# Editing a nanobody against an acyl carrier protein

## The starting design

The starting design was a nanobody (VHH) of 116 residues, modelled against a mostly helical face of an acyl carrier protein from Prevotellaceae.

Target sequence: MERKELTEKVKECIKSSLSDVKAVDELNDDTPLIAEDGETGLFDNSLCVLEVTSGLVTEFEVDPAIFKKESFKNVATLVDTIEEALGKK

Starting nanobody: EVQLVESGGGLVQAGGSLGLSCSASGLIVSIAIMGWYRQAPGKQREFVARIFINGRTGYADTVKGRFTISRDNAKNTVYLQMNSLKPEDTAVYYCSSLDPDLDEYWGQGTLVTVSS

The predicted pose of the binder on its target:
């Protein structure tokens, strides 16, 4: 799977996983997810993190343990995590 | 301190049924991704079943239609009902959790032996 296609599928999965939690606007590769100090991220509570993790595990058939806090820095780092896992299948 | 304690393992005849339990303390099962894995002698640990915080479930292809994962939030316990057991299901079964901080926890395992 090409990285560009993977990125779009990840963005779609984020939107669908959060559909009952919060409204999600346009996503870019650099959209912050888990906030760093002095930064606002899309995942402003722990429910967001687990809902999106659950959606990604289901969509890509990956082990949830591959996801760490650093995986959720932004959309690009989340895609990196999934791309690495899929390359090891 | 988080603890996951499996129980219900034992010896069962092929075609039989067995129910496993995983009692949790130090975490709340309803806000964690809970799962069952198994490891047969000389083999790698493999995924069996998973239950997500919204109640959706997932299964390995080898157990679909035979095994059911469920959760009792009041008892803080996760279950694995195993039906139509085969000798190939013989393994140590482990309960696992992934909490909201993305910390992973494992139980000690319970042995299931399926004889022909």
């Amino acid at each position: 799977m090409e990285r560009k296609e993977l990125t779009e599928k990840v963005k779609e999965c984020i939107k669908s996983s959060l559909s009952d939690v919060k409204a999600v606007d346009e996503l870019n590769d650099d959209t912050p997810l888990i906030a760093e100090d002095g930064e606002t991220g899309l995942f402003d509570n722990s429910l967001c993190v687990l809902e999106v993790t659950s959606g990604l595990v289901t969509e890509f058939e990956v082990d949830p343990a591959i996801f760490k806090k650093e995986s959720f820095k932004n959309v690009a780092t989340l895609v990196d995590t999934i791309e690495e896992a899929l390359g090891k299948k | 301190e988080v603890q996951l304690v499996e129980s219900g393992g034992g010896l069962v005849q092929a075609g039989g049924s067995l129910g496993l339990s995983c009692s949790a303390s130090g975490l709340i099962v309803s806000i964690a991704i809970m799962g069952w894995y198994r490891q047969a002698p000389g083999k790698q640990r493999e995924f069996v079943a998973r239950i997500f915080i919204n109640g959706r479930t997932g299964y390995a292809d080898t157990v679909k239609g035979r095994f059911t994962i469920s959760r009792d939030n009041a008892k803080n316990t996760v279950y694995l009902q195993m039906n139509s057991l085969k000798p190939e299901d013989t393994a140590v079964y482990y309960c696992s959790s992934l909490d909201p901080d993305l910390d992973e926890y494992w139980g000690q395992g319970t042995l299931v032996t399926v004889s022909s």

Residues are numbered sequentially along each chain, not by an antibody scheme. Every structure and effect on binding described here came from a structure prediction model, so each is a plausible guess rather than a measurement.

In CDR1, the nanobody's I33 rested on target L50. In CDR2, R50 lay against target V57 and P64, F52 against S54 and V57, and I53 against L50 and E51. In CDR3, L98 met target P64, P100 met L50, and L102 reached V49, K68, K69 and F72. Target D63 formed a hydrogen bond with framework Y37 and lay near the like charge of the nanobody's E104.

Each step edited the nanobody and was compared with the best design so far, called the incumbent.

## Step 1: A to I at position 32

A32, in CDR1, only grazed target L50. Replacing it with isoleucine was disfavored by the calculation, and the starting design remained the incumbent. The variant had no reliable binding pose. A branched side chain may have crowded the loop, though so faint an original contact explained little.

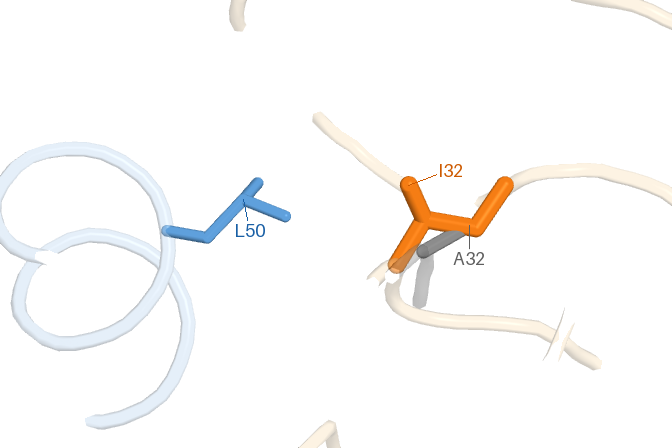
A to I at position 32, overlaid on the earlier pose near target L50, with the old side chain gray, the new one orange and target residues blue. Throughout, dashed lines are the polar contacts of just the one model drawn; the text follows the consensus of the predictions, so the two can differ.

## Step 2: P to A at position 100

The ring of P100, in CDR3, lay against target L50. Alanine here was predicted to bind more tightly, and this variant became the incumbent. A100 kept L50 and also reached S46. Its small methyl group probably let the loop settle closer to the target helix.

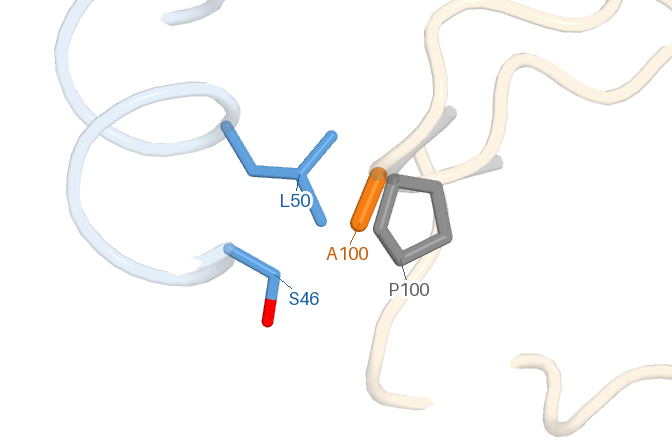
P to A at position 100, with target S46 and L50.

## Step 3: F to W at position 52

F52, in CDR2, covered target S54 and V57. Exchanging it for tryptophan brought a large predicted loss, and phenylalanine stayed. The model could no longer place the nanobody with confidence. Both side chains are aromatic, so the larger indole may simply not have fitted against the helix.

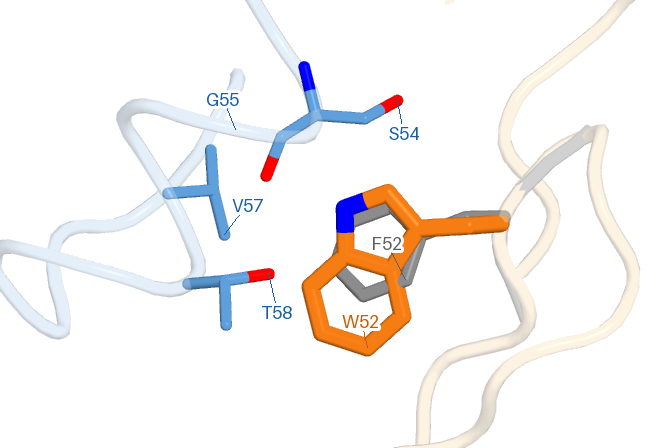
F to W at position 52, overlaid on the earlier pose beside target S54, G55, V57 and T58.

## Step 4: I to A at position 31, L to F at position 98, A to L at position 100

I31, in CDR1, brushed target L50, while in CDR3, L98 rested on P64 and A100 on S46 and L50. Together the edits were strongly disfavored by the calculation, and none was kept. No dependable pose emerged, and this step alone could not show which edit was responsible.

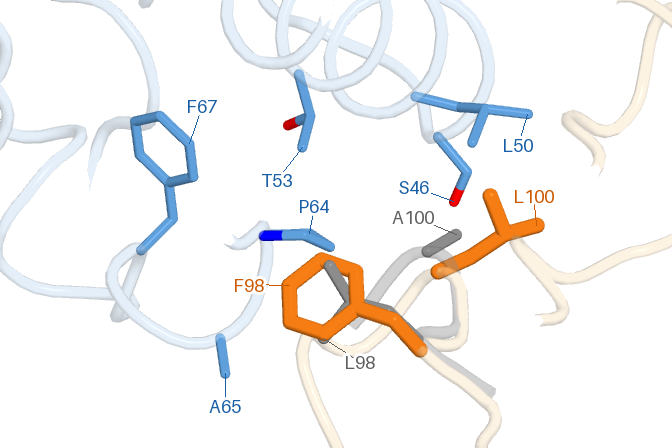
L to F at position 98 and A to L at position 100, with target S46, L50, T53, P64, A65 and F67.

## Step 5: E to T at position 104

In the incumbent, E104 of CDR3 made only glancing contact with target A65. Threonine was predicted to be neutral, so glutamate was retained. T104 touched A65 just as lightly, suggesting that this peripheral position contributed little with either side chain.

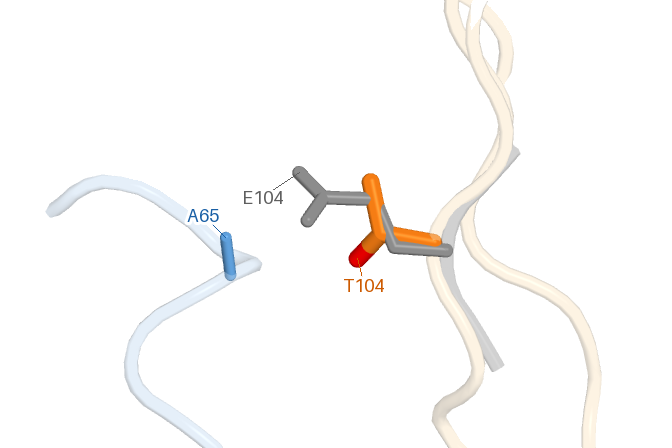
E to T at position 104, with target A65.

## Step 6: A to K at position 32

A32 still sat at the fringe of target L50. With lysine in its place, the nanobody was predicted to bind much more weakly, and the edit was dropped. Its position on the target became uncertain. Since hydrophobic isoleucine and charged lysine both lost to alanine, size seemed a likelier problem than charge.

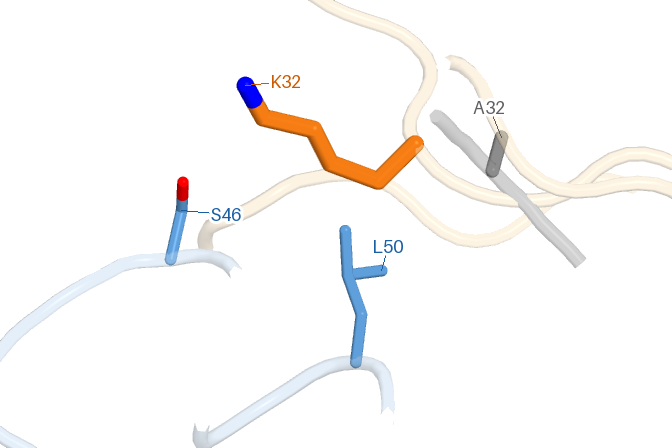
A to K at position 32, with target S46 and L50.

## Step 7: I to L at position 53, L to I at position 98, L to F at position 102

I53, in CDR2, touched target L50 and E51. In CDR3, L98 touched P64, and L102 lay among V49, K68, K69 and F72. The combination gave a predicted gain and became the incumbent.

L53 kept only L50, I98 added A65, and F102 added I34 and F67 to the contacts leucine had made. Elsewhere, the nanobody's R50 gained a salt bridge with target D63, and I33 left L50. An aromatic ring could plausibly fill the hydrophobic patch around target F72 better, but the gain belonged to the edits as a group.

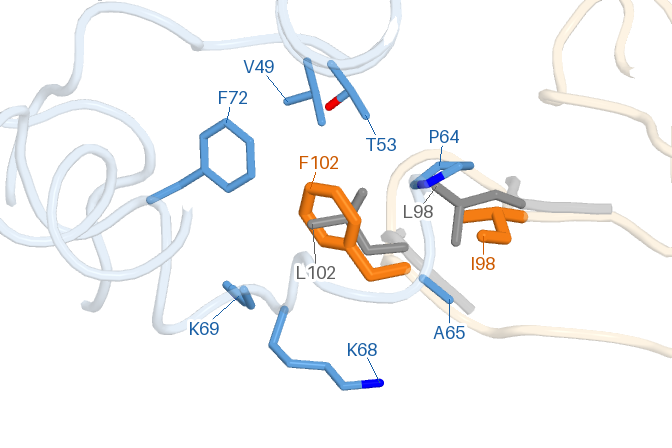
L to F at position 102 and L to I at position 98, with target V49, T53, P64, A65, K68, K69 and F72.

## Step 8: A to W at position 100

A100 sat against target S46 and L50. Tryptophan at this CDR3 position was predicted to be strongly deleterious, so alanine was kept. The calculation found no convincing pose, as might be expected if a bulky ring had been forced into space suited to a methyl group.

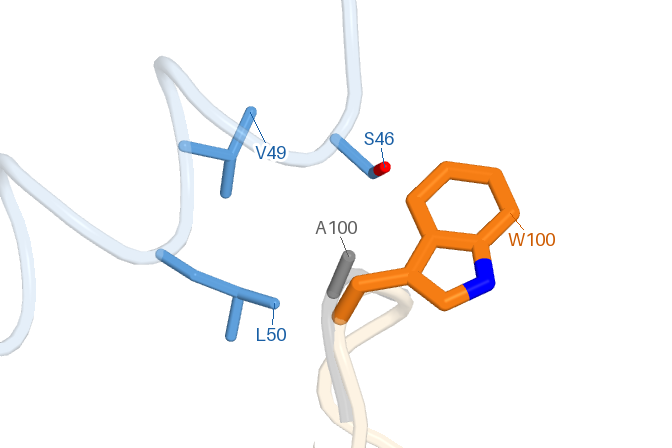
A to W at position 100, with target S46, V49 and L50.

## Step 9: I to S at position 33

By now I33, in CDR1, rested on target T53 and P64. Serine produced a large predicted loss and was not carried forward. The nanobody no longer docked with any certainty. A short polar side chain probably could not replace the nonpolar surface that isoleucine supplied in the middle of the interface.

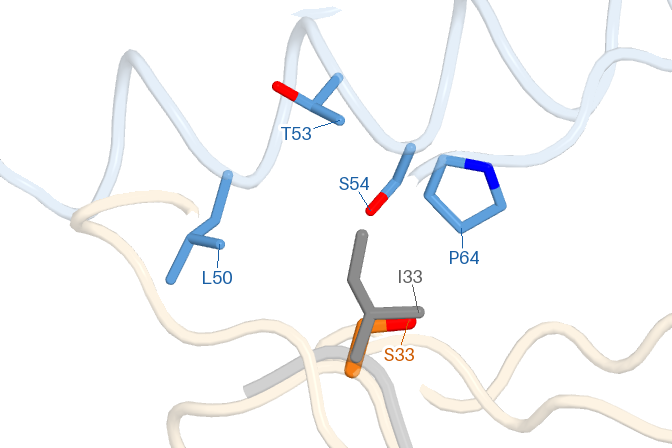
I to S at position 33, overlaid on the earlier pose beside target L50, T53, S54 and P64.

## Step 10: L to G at position 53

L53, in CDR2, leaned on target L50. The calculation disfavored glycine, leaving the incumbent unchanged. G53 made no lasting contact with the target, and the nanobody's F102 lost target I34. A new hydrogen bond from the nanobody's N54 to target E51 apparently did not make up for the missing side chain.

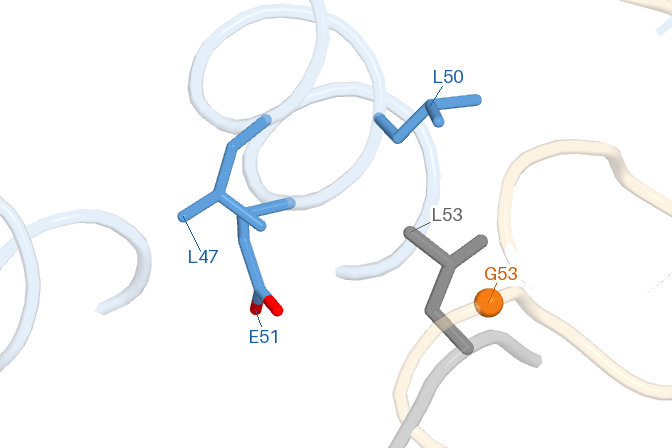
L to G at position 53, with target L47, L50 and E51.

## Step 11: I to L at position 98, D to P at position 99, F to L at position 102

All these positions lay in CDR3. I98 touched target P64 and A65, D99 skimmed L50, and F102 contacted I34, V49, F67, K68, K69 and F72. The variant was predicted to bind more weakly and was set aside.

L98 lost A65, P99 still only skimmed L50, and L102 kept just V49, K68 and F72. The nanobody's E104 also came near the like charge of target D63. Thinner packing was a plausible cause, although the proline's effect on the loop could not be separated from it.

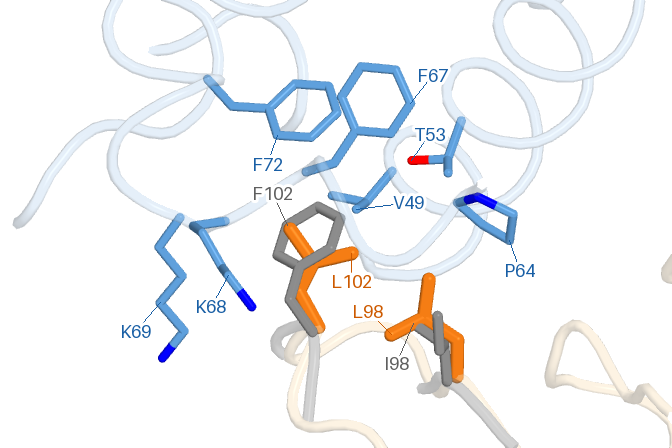
F to L at position 102 and I to L at position 98, with target V49, T53, P64, F67, K68, K69 and F72.

## Step 12: F to K at position 52

F52, in CDR2, still lay over target S54 and V57. Lysine was heavily disfavored by the calculation, and phenylalanine again stayed. No trustworthy pose was found. A flexible, charged chain is a poor cover for valine, and together with the tryptophan result this suggested a need for a nonpolar ring of limited size.

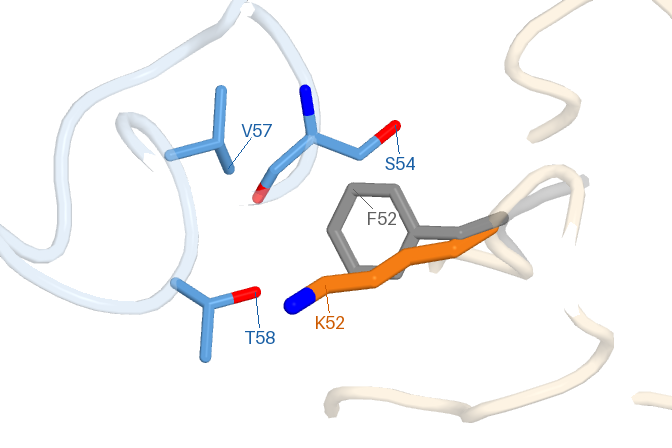
F to K at position 52, overlaid on the earlier pose beside target S54, V57 and T58.

## Step 13: I to F at position 98

I98, in CDR3, contacted target P64 and A65. Phenylalanine was predicted to be beneficial, and the variant took over as incumbent. F98 had the same partners, while the nanobody's I33 lost target T53 and its E104 approached the negative charge of D63. The contacts alone did not explain the gain, though aromatic rings often stack well on proline.

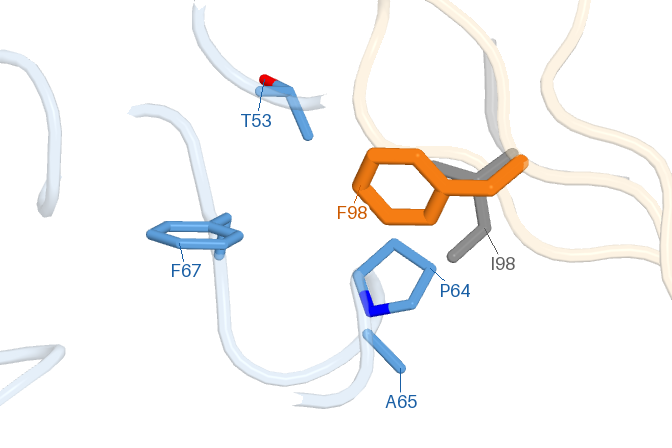
I to F at position 98, with target T53, P64, A65 and F67.

## Step 14: R to F at position 50

The nanobody's R50, in CDR2, lay along target V57 and P64 and formed a salt bridge with D63. A large predicted loss followed its replacement by phenylalanine, so arginine remained. The variant lacked a well-defined pose. Arginine offers both a nonpolar stem and a charged tip, and a rigid, neutral ring probably could not serve both roles.

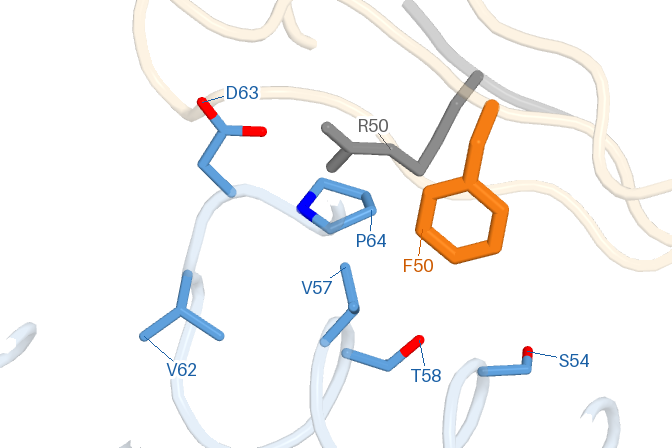
R to F at position 50, with target S54, V57, T58, V62, D63 and P64.

## Step 15: L to P at position 53, F to L at position 98, F to I at position 102

L53, in CDR2, touched target L50. In CDR3, F98 touched P64 and A65, and F102 filled the patch of I34, V49, F67, K68, K69 and F72. This set was predicted to be deleterious, and the incumbent stood.

P53 kept L50, but L98 lost A65, I102 lost I34, and the nanobody's R50 lost its salt bridge to D63. In exchange, the nanobody's I33 regained target T53, D103 formed a salt bridge with K69, and E104 moved away from D63 and rested on A65. These additions seemingly counted for less than what was given up, but no single edit could be blamed.

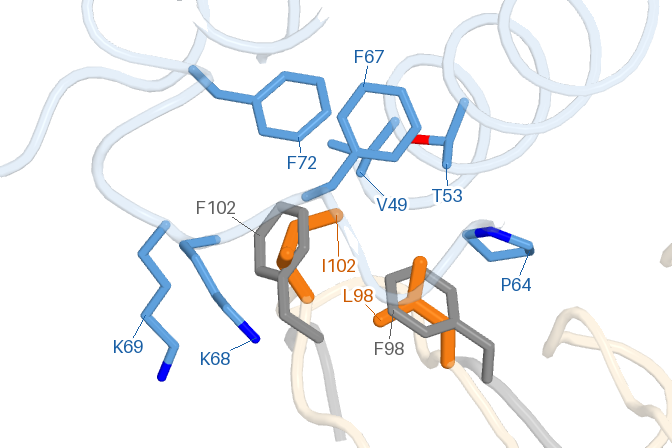
F to I at position 102 and F to L at position 98, with target V49, T53, P64, F67, K68, K69 and F72.

## Step 16: A to L at position 100

A100, in CDR3, remained against target S46 and L50. Leucine, now introduced alone, was predicted to bind far more weakly and was discarded. L100 touched the same residues, but the nanobody's F102 lost target F67, suggesting that the added bulk displaced the loop. This edit may also have accounted for much of the loss in step 4.

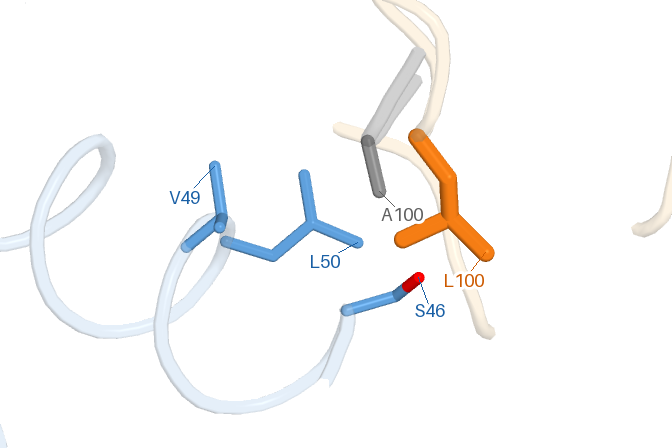
A to L at position 100, with target S46, V49 and L50.

## Step 17: A to N at position 100

Here the alanine beside target S46 and L50 was exchanged for polar asparagine. The result was a predicted loss, milder than with leucine, and alanine stayed. N100 had the same partners, so the contacts gave no explanation. Proline, tryptophan, leucine and asparagine had all fared worse than alanine, which pointed to limited room.

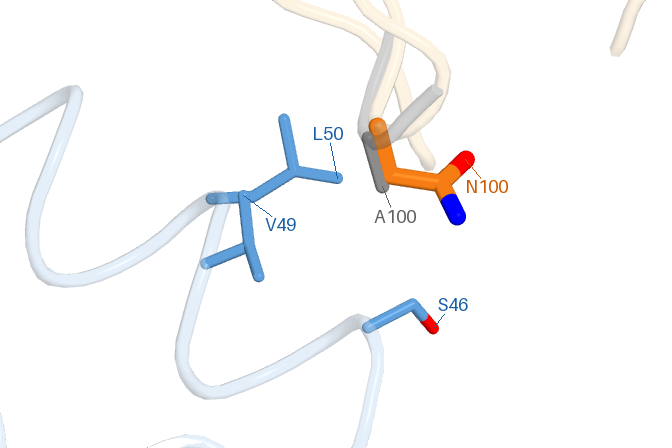
A to N at position 100, with target S46, V49 and L50.

## Step 18: L to Q at position 53

L53, in CDR2, touched only target L50. Glutamine was favored by the calculation and gave a new incumbent. Q53 kept the L50 contact and added hydrogen bonds to target E51 and S54. Its methylene groups probably preserved the packing that glycine had lost, while its amide reached polar neighbors with which leucine could not hydrogen-bond.

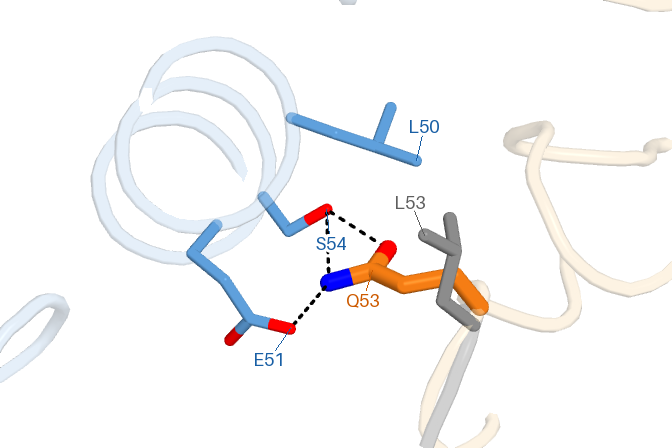
L to Q at position 53, with target L50, E51 and S54.

## The final design

The variant from step 18 was the best overall. It had a confidently modelled interface and was predicted to bind much more tightly than the start. It differed by I to Q at position 53, L to F at position 98, P to A at position 100 and L to F at position 102.

Final nanobody: EVQLVESGGGLVQAGGSLGLSCSASGLIVSIAIMGWYRQAPGKQREFVARIFQNGRTGYADTVKGRFTISRDNAKNTVYLQMNSLKPEDTAVYYCSSFDADFDEYWGQGTLVTVSS

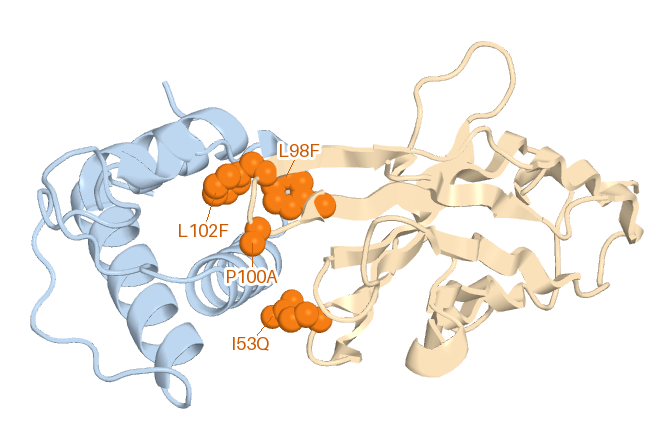
The whole final complex, with the target pale blue, the nanobody pale orange and side chains that differ from the start shown as orange spheres.

## What this target wants from a binder

In CDR3, the predictions favored two aromatic rings flanking a small residue. In the final model, F98 covered target T53, P64 and A65, A100 fitted against S46 and V49, and F102 occupied the patch of I34, V49, F67, K68, K69 and F72. Support for F102 was less direct, since that position was only ever edited alongside others.

Across the other loops, they favored hydrophobic I33 against target L50, S54 and P64, and the ring of F52 over S54 and V57. Position 53 did best with glutamine, which could both touch L50 and hydrogen-bond to E51 and S54. The nanobody's R50 combined packing on V57 and P64 with a salt bridge to D63, which framework Y37 also engaged. Position 104 appeared to matter little.

The predictions disfavored enlarging the alanines at positions 32 and 100, cutting position 33 down to serine or position 53 to glycine, placing tryptophan or lysine at position 52, and trading the arginine at position 50 for a neutral ring. Overall, they favored nonpolar side chains sized to each patch, with polar groups placed to meet target E51, S54 and D63.